Scientist: The target is glutaredoxin from Pseudomonadota: MAKVEIYTKAYCPYCTHALALLKSKSADYNEIKIDGDMAMRSAMIERSNGGYTVPQIFINDVLVGGCDQLVALERSNQLDALLDAK

The starting nanobody, numbered sequentially along its chain, is: EVQLVESGGGLVQPGGSLTLSCAASGFSFSFFTMAWYRQAPGKKRELVAGINIIGSTKYMDSVKGRFTISRDNAKNSVYLQMNSLRAEDTAVYYCATSRSALDISASVLYSLWGQGTLVTVSS

Structure prediction before any mutation:
Amino acid sequence: MAKVEIYTKAYCPYCTHALALLKSKSADYNEIKIDGDMAMRSAMIERSNGGYTVPQIFINDVLVGGCDQLVALERSNQLDALLDAK
Amino acid sequence: EVQLVESGGGLVQPGGSLTLSCAASGFSFSFFTMAWYRQAPGKKRELVAGINIIGSTKYMDSVKGRFTISRDNAKNSVYLQMNSLRAEDTAVYYCATSRSALDISASVLYSLWGQGTLVTVSS
């Protein structure tokens, strides 16, 4: 199973949706909460090439983007293959 | 060893066509956004075209309708079909891959680059 990281914050419906999709795939994800953590928020922005909103999702260190991008991968039947990559 | 190797460059007359190829070895690019960049003498390297893992593409304005990017994941290759070539298209063309699955923008960090292939458009 791939290494999955997702940056989130409290009260984030897009984060909730993305987490639910990852859970439905039995993904072993690491949730990185940025609430009140300016250093972590800055790290997210730098790593995502300027993405300043949550969620931000990485699979095997490949930037997927946010919830809409994760859903696009699922709708195109690409998400399972990406999650199964080593 | 991980590498990208471009081919297909050459000398062509204005209005002509060329197909550039880029083969990846040592990794599968099926999980990466691929792009063609070019650099003319004395100019900055610029994004020409990109294609993400779901097949979506973007082109710089000056090549829209003339250039087509495509990928063949089974052959671990990406292509650039260049039609209606102009003198302004003269440059070294580079194949690149990024750590982004979907984002094709010029601001994305491209982590692996080929050696380049020269395209000269001249009468």

Colleague: All structures and outcomes here come from computation, not experiment.

Scientist: True or false: the binder's F32Y variant would outperform the starting design.

Colleague: False, the two are predicted to tie. Either ring at this CDR1 position rests against target V62, and the added hydroxyl finds no new partner. The starting design remains the incumbent.

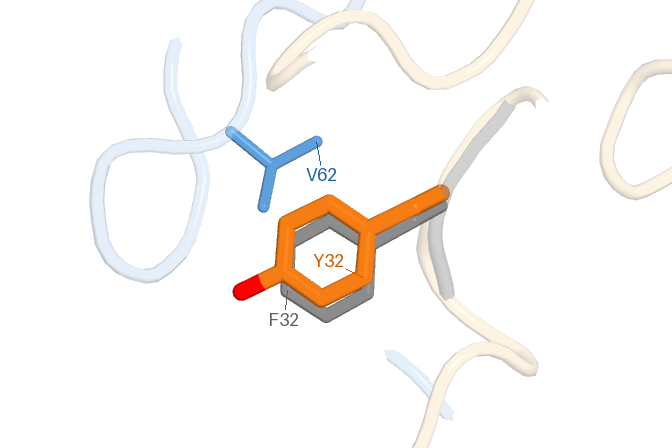
F32Y beside target V62, with the old side chain gray, the new one orange and the target blue. Dashes in these pictures mark polar contacts in a single prediction; a bond that most other predictions lack is treated as absent in the text.

Scientist: Should I prioritize F31Y, next door?

Colleague: No, predicted binding falls. Binder F31 lies against target A81, L82 and A85. Tyrosine loses A81, although binder I53 picks up target L82. A hydroxyl may suit this nonpolar patch poorly, and F31 stays.

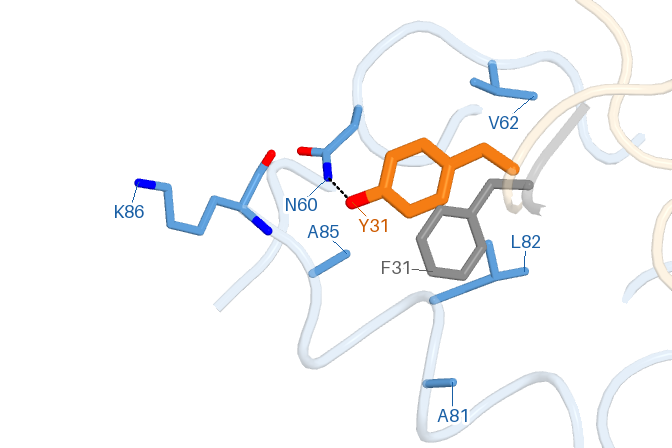
F31Y with target N60, V62, A81, L82, A85 and K86.

Scientist: Label the variant combining I53H, R99L and S100E as gain, loss or neutral.

Colleague: A large predicted loss, with no reliable bound arrangement. In the incumbent, CDR2's I53 touches target L73, CDR3's R99 pairs backbones with target L63, and S100 grazes that same strand. Added polarity could disturb these contacts, but no single swap can be blamed.

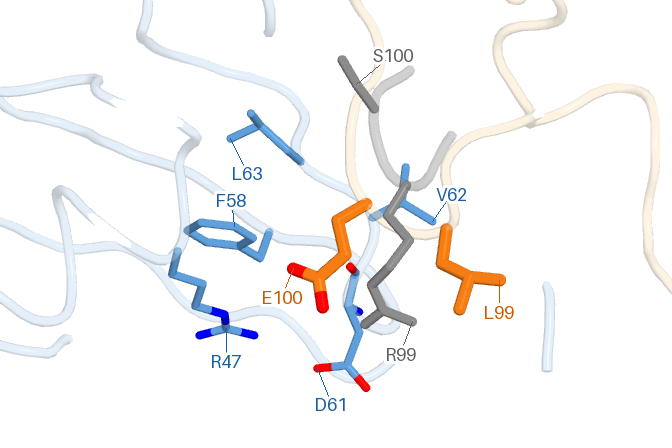
R99L and S100E laid onto the incumbent's pose, near target R47, V62 and L63.

Scientist: Would you expect L102Q to help the binder engage?

Colleague: No, it is predicted to hinder engagement badly. L102 in CDR3 leans on Q69 and L73 of a target helix, and with glutamine the binder cannot be placed convincingly. A polar amide probably makes a poor substitute for that hydrophobic contact.

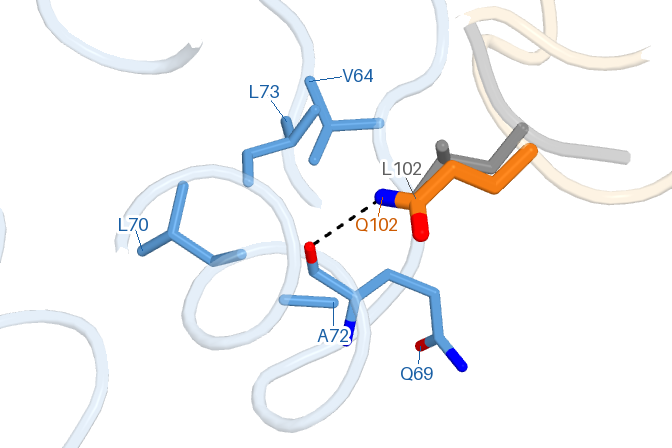
L102Q with target V64, Q69, L70, A72 and L73.

Scientist: Is F31M likely to hurt the interaction?

Colleague: Yes, modelled binding weakens. Methionine keeps target L82 but gives up A81 and A85, and a new contact from binder I53 to target L82 does not compensate. A flexible chain seems to cover this patch less well than a flat ring.

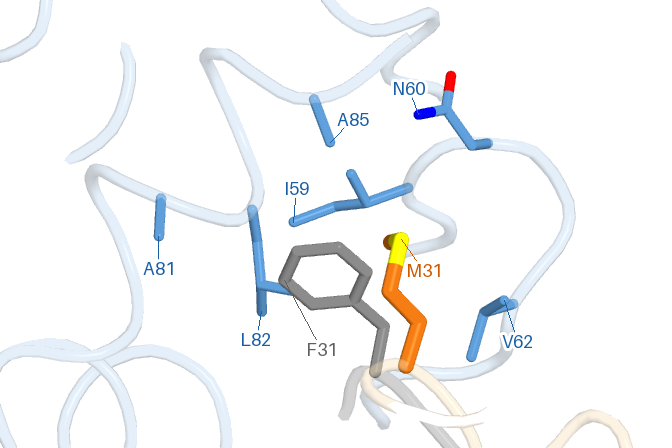
F31M with target residues including V62, A81, L82 and A85.

Scientist: Would A106N hurt how the binder sticks?

Colleague: No, it's predicted to help, and this variant becomes the incumbent. A106 in CDR3 has no stable contact, and asparagine only brushes target N49. However, binder V108 and L109 now settle against N49, and binder S100 against target L63, so the benefit may come from how the whole loop sits.

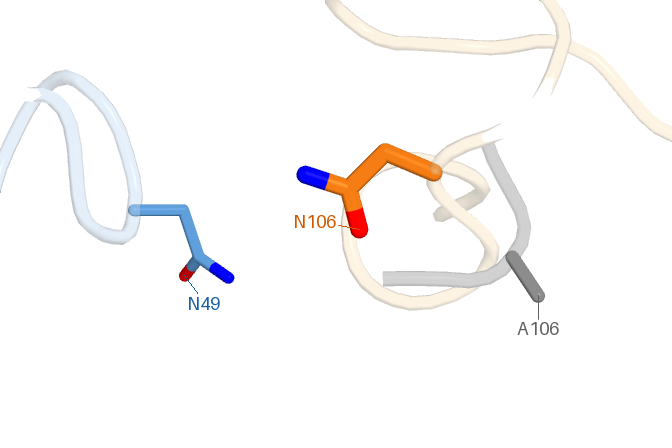
A106N beside target N49.

Scientist: True or false: adding F31G, S100G and V108P would beat the incumbent.

Colleague: False, it is predicted to fall far short, and no dependable pose emerges. The swaps remove the ring facing target A81, L82 and A85, remove the side chain near target L63, and put proline by target N49. Lost packing and altered backbone flexibility could both contribute.

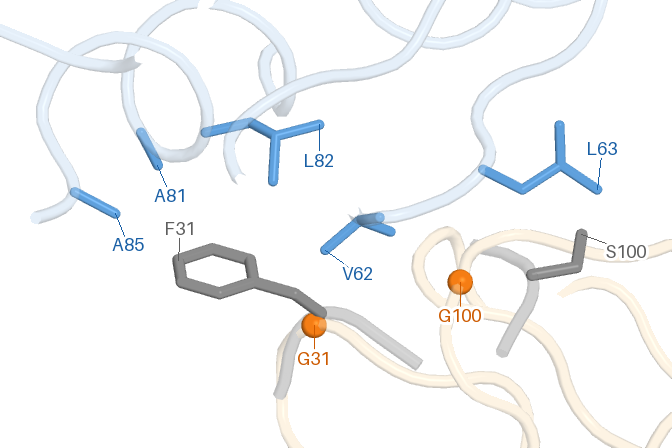
F31G and S100G laid onto the incumbent's pose, with target V62, L63, A81, L82 and A85.

Scientist: Should I put A101V high on my list?

Colleague: No, computed binding drops sharply. A101 in CDR3 hydrogen-bonds to target L63, backbone to backbone. Valine keeps that bond and adds packing against target V62, V64, L73 and L82, while binder S100 gains a hydrogen bond to L63's backbone. These contacts don't explain the loss, though a branched side chain might crowd the site.

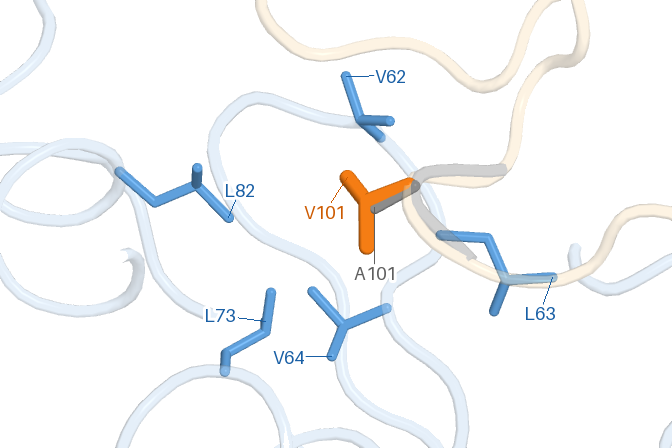
A101V among target V62, L63, V64, L73 and L82.

Scientist: Is V108K a gain, a loss or neutral?

Colleague: A predicted gain, so it joins A106N in the incumbent. Both valine and lysine at this CDR3 position rest against target N49, which leaves the cause unclear. Lysine's long chain and charged tip may suit a polar edge of the interface better.

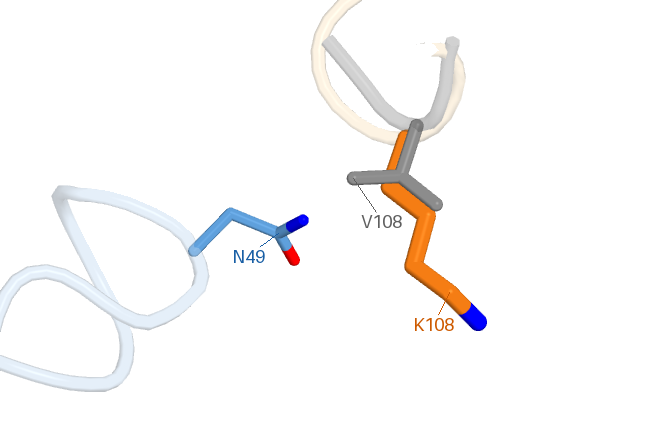
V108K beside target N49.

Scientist: Would you expect F31M to help in this new background?

Colleague: No, it is again predicted to hinder engagement. Methionine now holds target L82 and A85, and binder I53 again reaches L82, but phenylalanine's contact with target A81 is still lost.

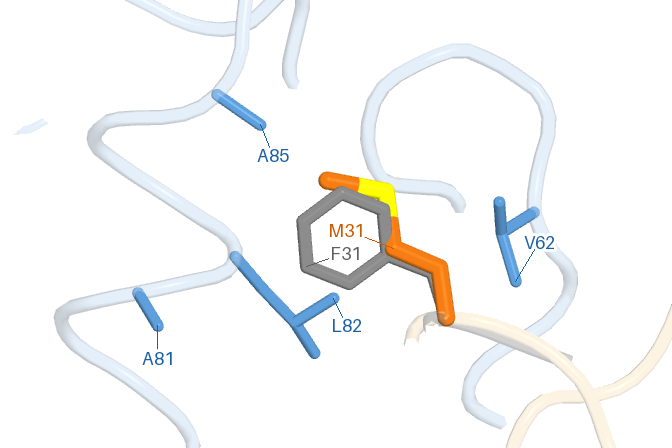
F31M with target V62, A81, L82 and A85.

Scientist: And is F31Y likely to hurt here?

Colleague: Yes, predicted binding declines. As before, tyrosine keeps target L82 and A85 and loses A81, while binder I53 gains L82. Both replacements give up A81 in both backgrounds, which suggests that phenylalanine fits this patch particularly well.

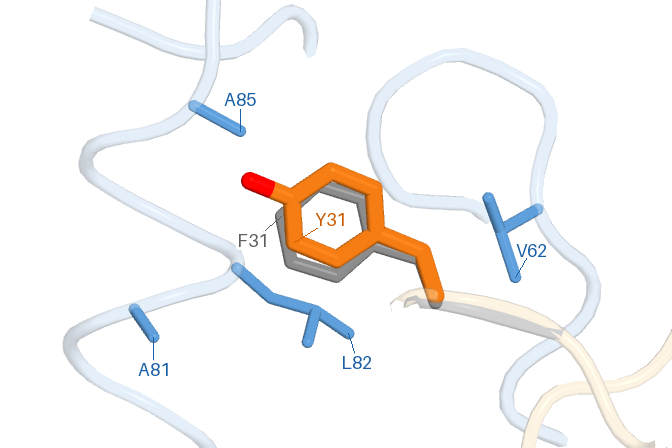
F31Y with target V62, A81, L82 and A85.

Scientist: Would L102W, N106G and K108R together hurt how it sticks?

Colleague: Yes, they're predicted to hurt severely, leaving no trustworthy pose. Tryptophan may be too bulky where leucine meets target Q69 and L73, while the other swaps alter the loop beside target N49. Their effects cannot be separated.

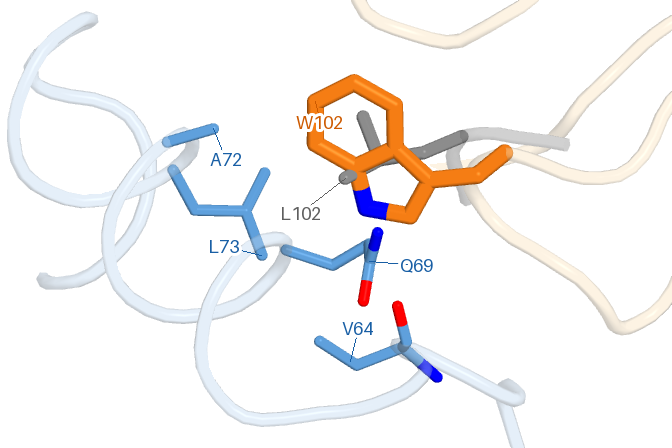
L102W with target V64, Q69, A72 and L73.

Scientist: True or false: the F31M, I54S and N106Y variant would outperform the incumbent.

Colleague: False, it is expected to do much worse, and its placement is uncertain. F31M is already unfavorable alone. In addition, serine shortens the CDR2 side chain touching target S76, and tyrosine brings bulk near target N49, either of which might deepen the loss.

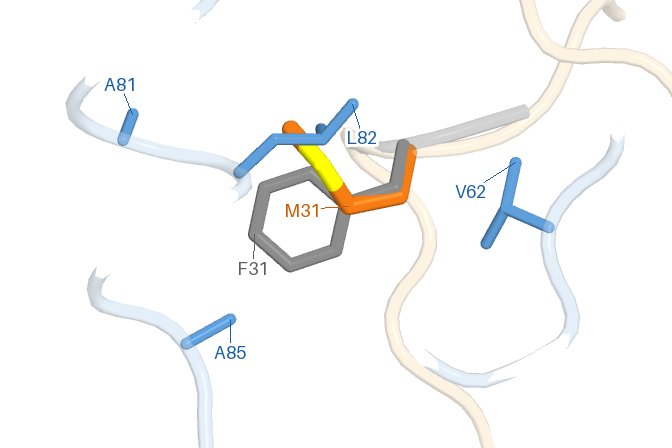
F31M laid onto the incumbent's pose, with target V62, A81, L82 and A85.

Scientist: Should I prioritize R99K?

Colleague: There's no particular reason to, since predicted binding is about the same. Lysine keeps the positive charge and the backbone bond to target L63. It adds a hydrogen bond to target N49 without evident benefit, so R99 stays.

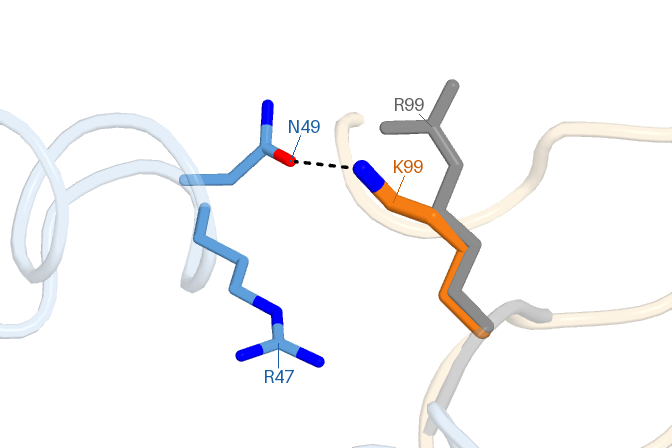
R99K with target R47 and N49.

Scientist: How would you label I54M with R99L and L109T: gain, loss or neutral?

Colleague: A heavy predicted loss, without a credible pose. In the incumbent, I54 meets target S76, R99 bonds to target L63, and L109 rests on target N49 and L63. Both variants containing R99L fare badly, but neither isolates it.

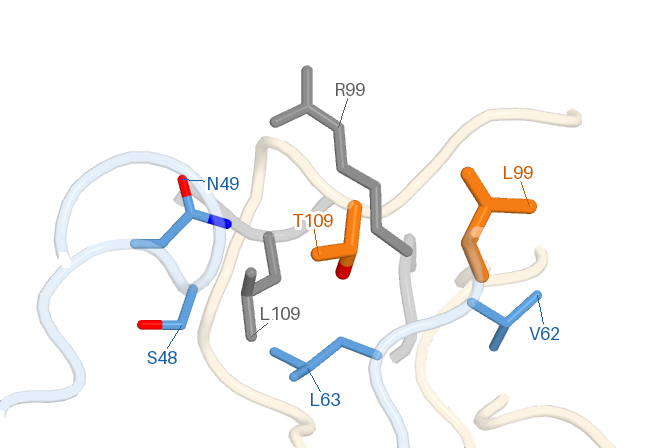
R99L and L109T with target S48, N49, V62 and L63.

Scientist: Would you expect I54V alone to help?

Colleague: No, it is predicted to hinder engagement greatly. Valine is just one carbon smaller, keeps isoleucine's contact with target S76 and adds Q78. The contacts don't account for so large a drop.

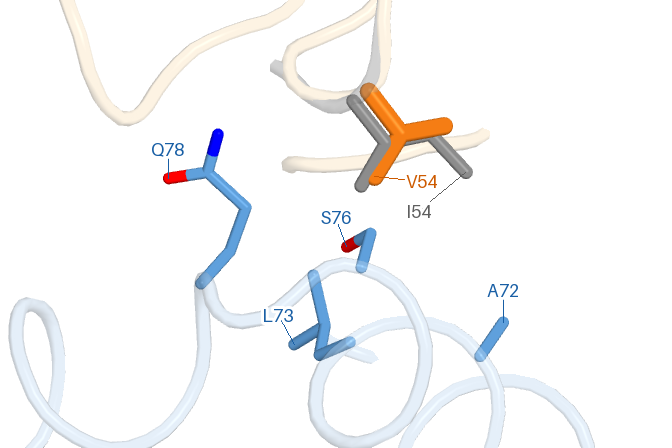
I54V with target A72, L73, S76 and Q78.

Scientist: Is combining F32Y, L102F and L109N likely to hurt?

Colleague: No, it is predicted to help, and all three enter the incumbent. Binder F102 keeps target Q69 and L73 and extends to V64 and A72, plausibly because a ring covers more nonpolar surface. Binder N109 trades leucine's packing on target N49 and L63 for a hydrogen bond to N49, while Y32 stays on target V62. In CDR2, I53 gains a backbone hydrogen bond to target Q78, and I54 eases off target S76. F32Y alone ties in the starting design, which hints at the other swaps, but neither can claim the credit.

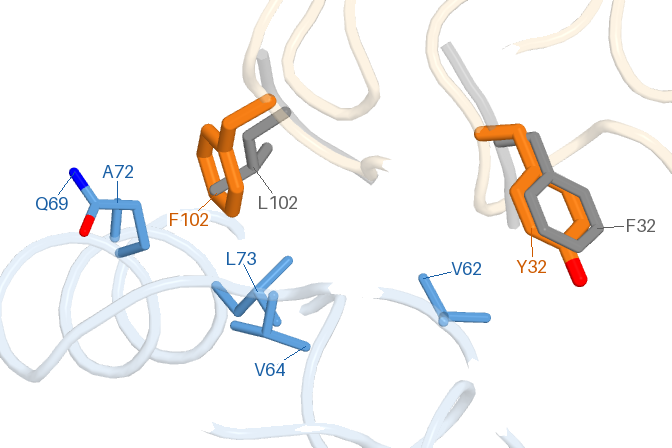
L102F and F32Y with target V62, V64, Q69, A72 and L73.

Scientist: Would A101V hurt how this version sticks?

Colleague: Yes, it's again predicted to hurt a great deal. The backbone bond to target L63 survives, and valine adds contact with target V64. Crowding remains only an inference, but alanine is preferred in both backgrounds.

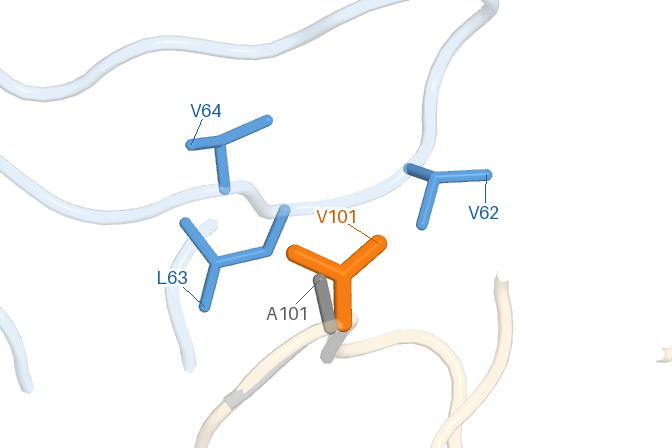
A101V with target V62, L63 and V64.

Scientist: True or false: I54L would outperform the incumbent.

Colleague: False, the prediction is a tie. Binder I54 now only skims target A72 and S76, and leucine touches these, along with L73 and Q78, just as lightly. Such loose contact may explain why the change in branching matters little. I54 stays.

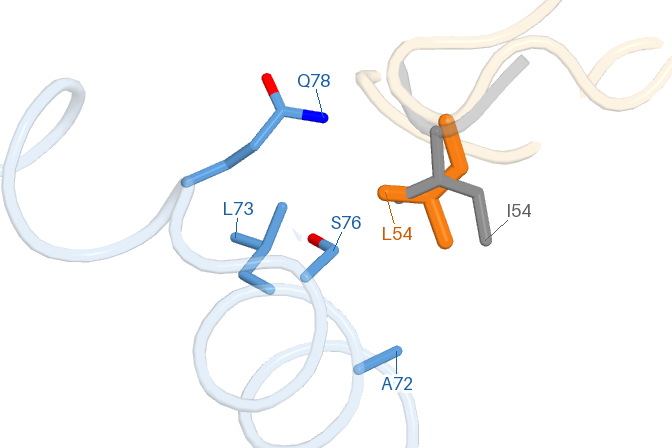
I54L with target A72, L73, S76 and Q78.

Scientist: Which design comes out best overall?

Colleague: The one carrying F32Y, L102F, A106N, V108K and L109N. It is predicted to bind far better than the start, with a confidently modelled interface: EVQLVESGGGLVQPGGSLTLSCAASGFSFSFYTMAWYRQAPGKKRELVAGINIIGSTKYMDSVKGRFTISRDNAKNSVYLQMNSLRAEDTAVYYCATSRSAFDISNSKNYSLWGQGTLVTVSS

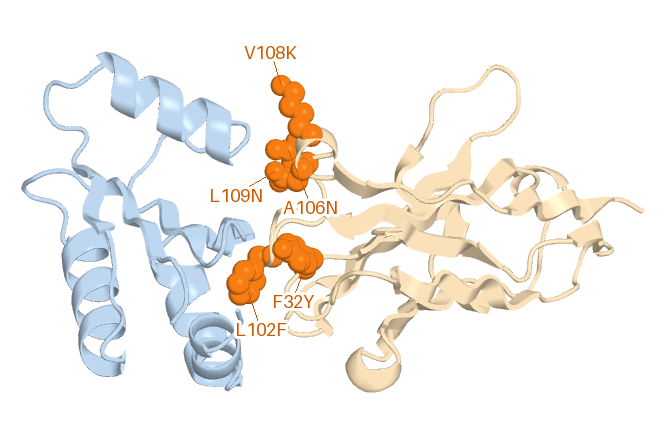
The final complex, with the target pale blue, the binder pale orange and the side chains that differ from the start as orange spheres.

Scientist: So what does this target want from a binder?

Colleague: The predictions favor a CDR3 that pairs its backbone with target L63 through binder positions 99 and 101, with arginine or lysine at 99 and a small alanine at 101. Around that, they favor hydrophobic packing: binder F31 on target A81, L82 and A85, phenylalanine or tyrosine at 32 on target V62, I53 on target L73, and a nonpolar residue at 102, phenylalanine in the best design, against the target's Q69 to L73 stretch. Near target N49 they favor polar residues, with binder N106, N109 and the backbone of K108 all hydrogen-bonding there.

They disfavor tyrosine or methionine at binder position 31, glutamine at 102, and valine at 101 or 54. Those valines add contacts yet sharply lower predicted binding, so touching more of the target is not by itself a sign of a better fit.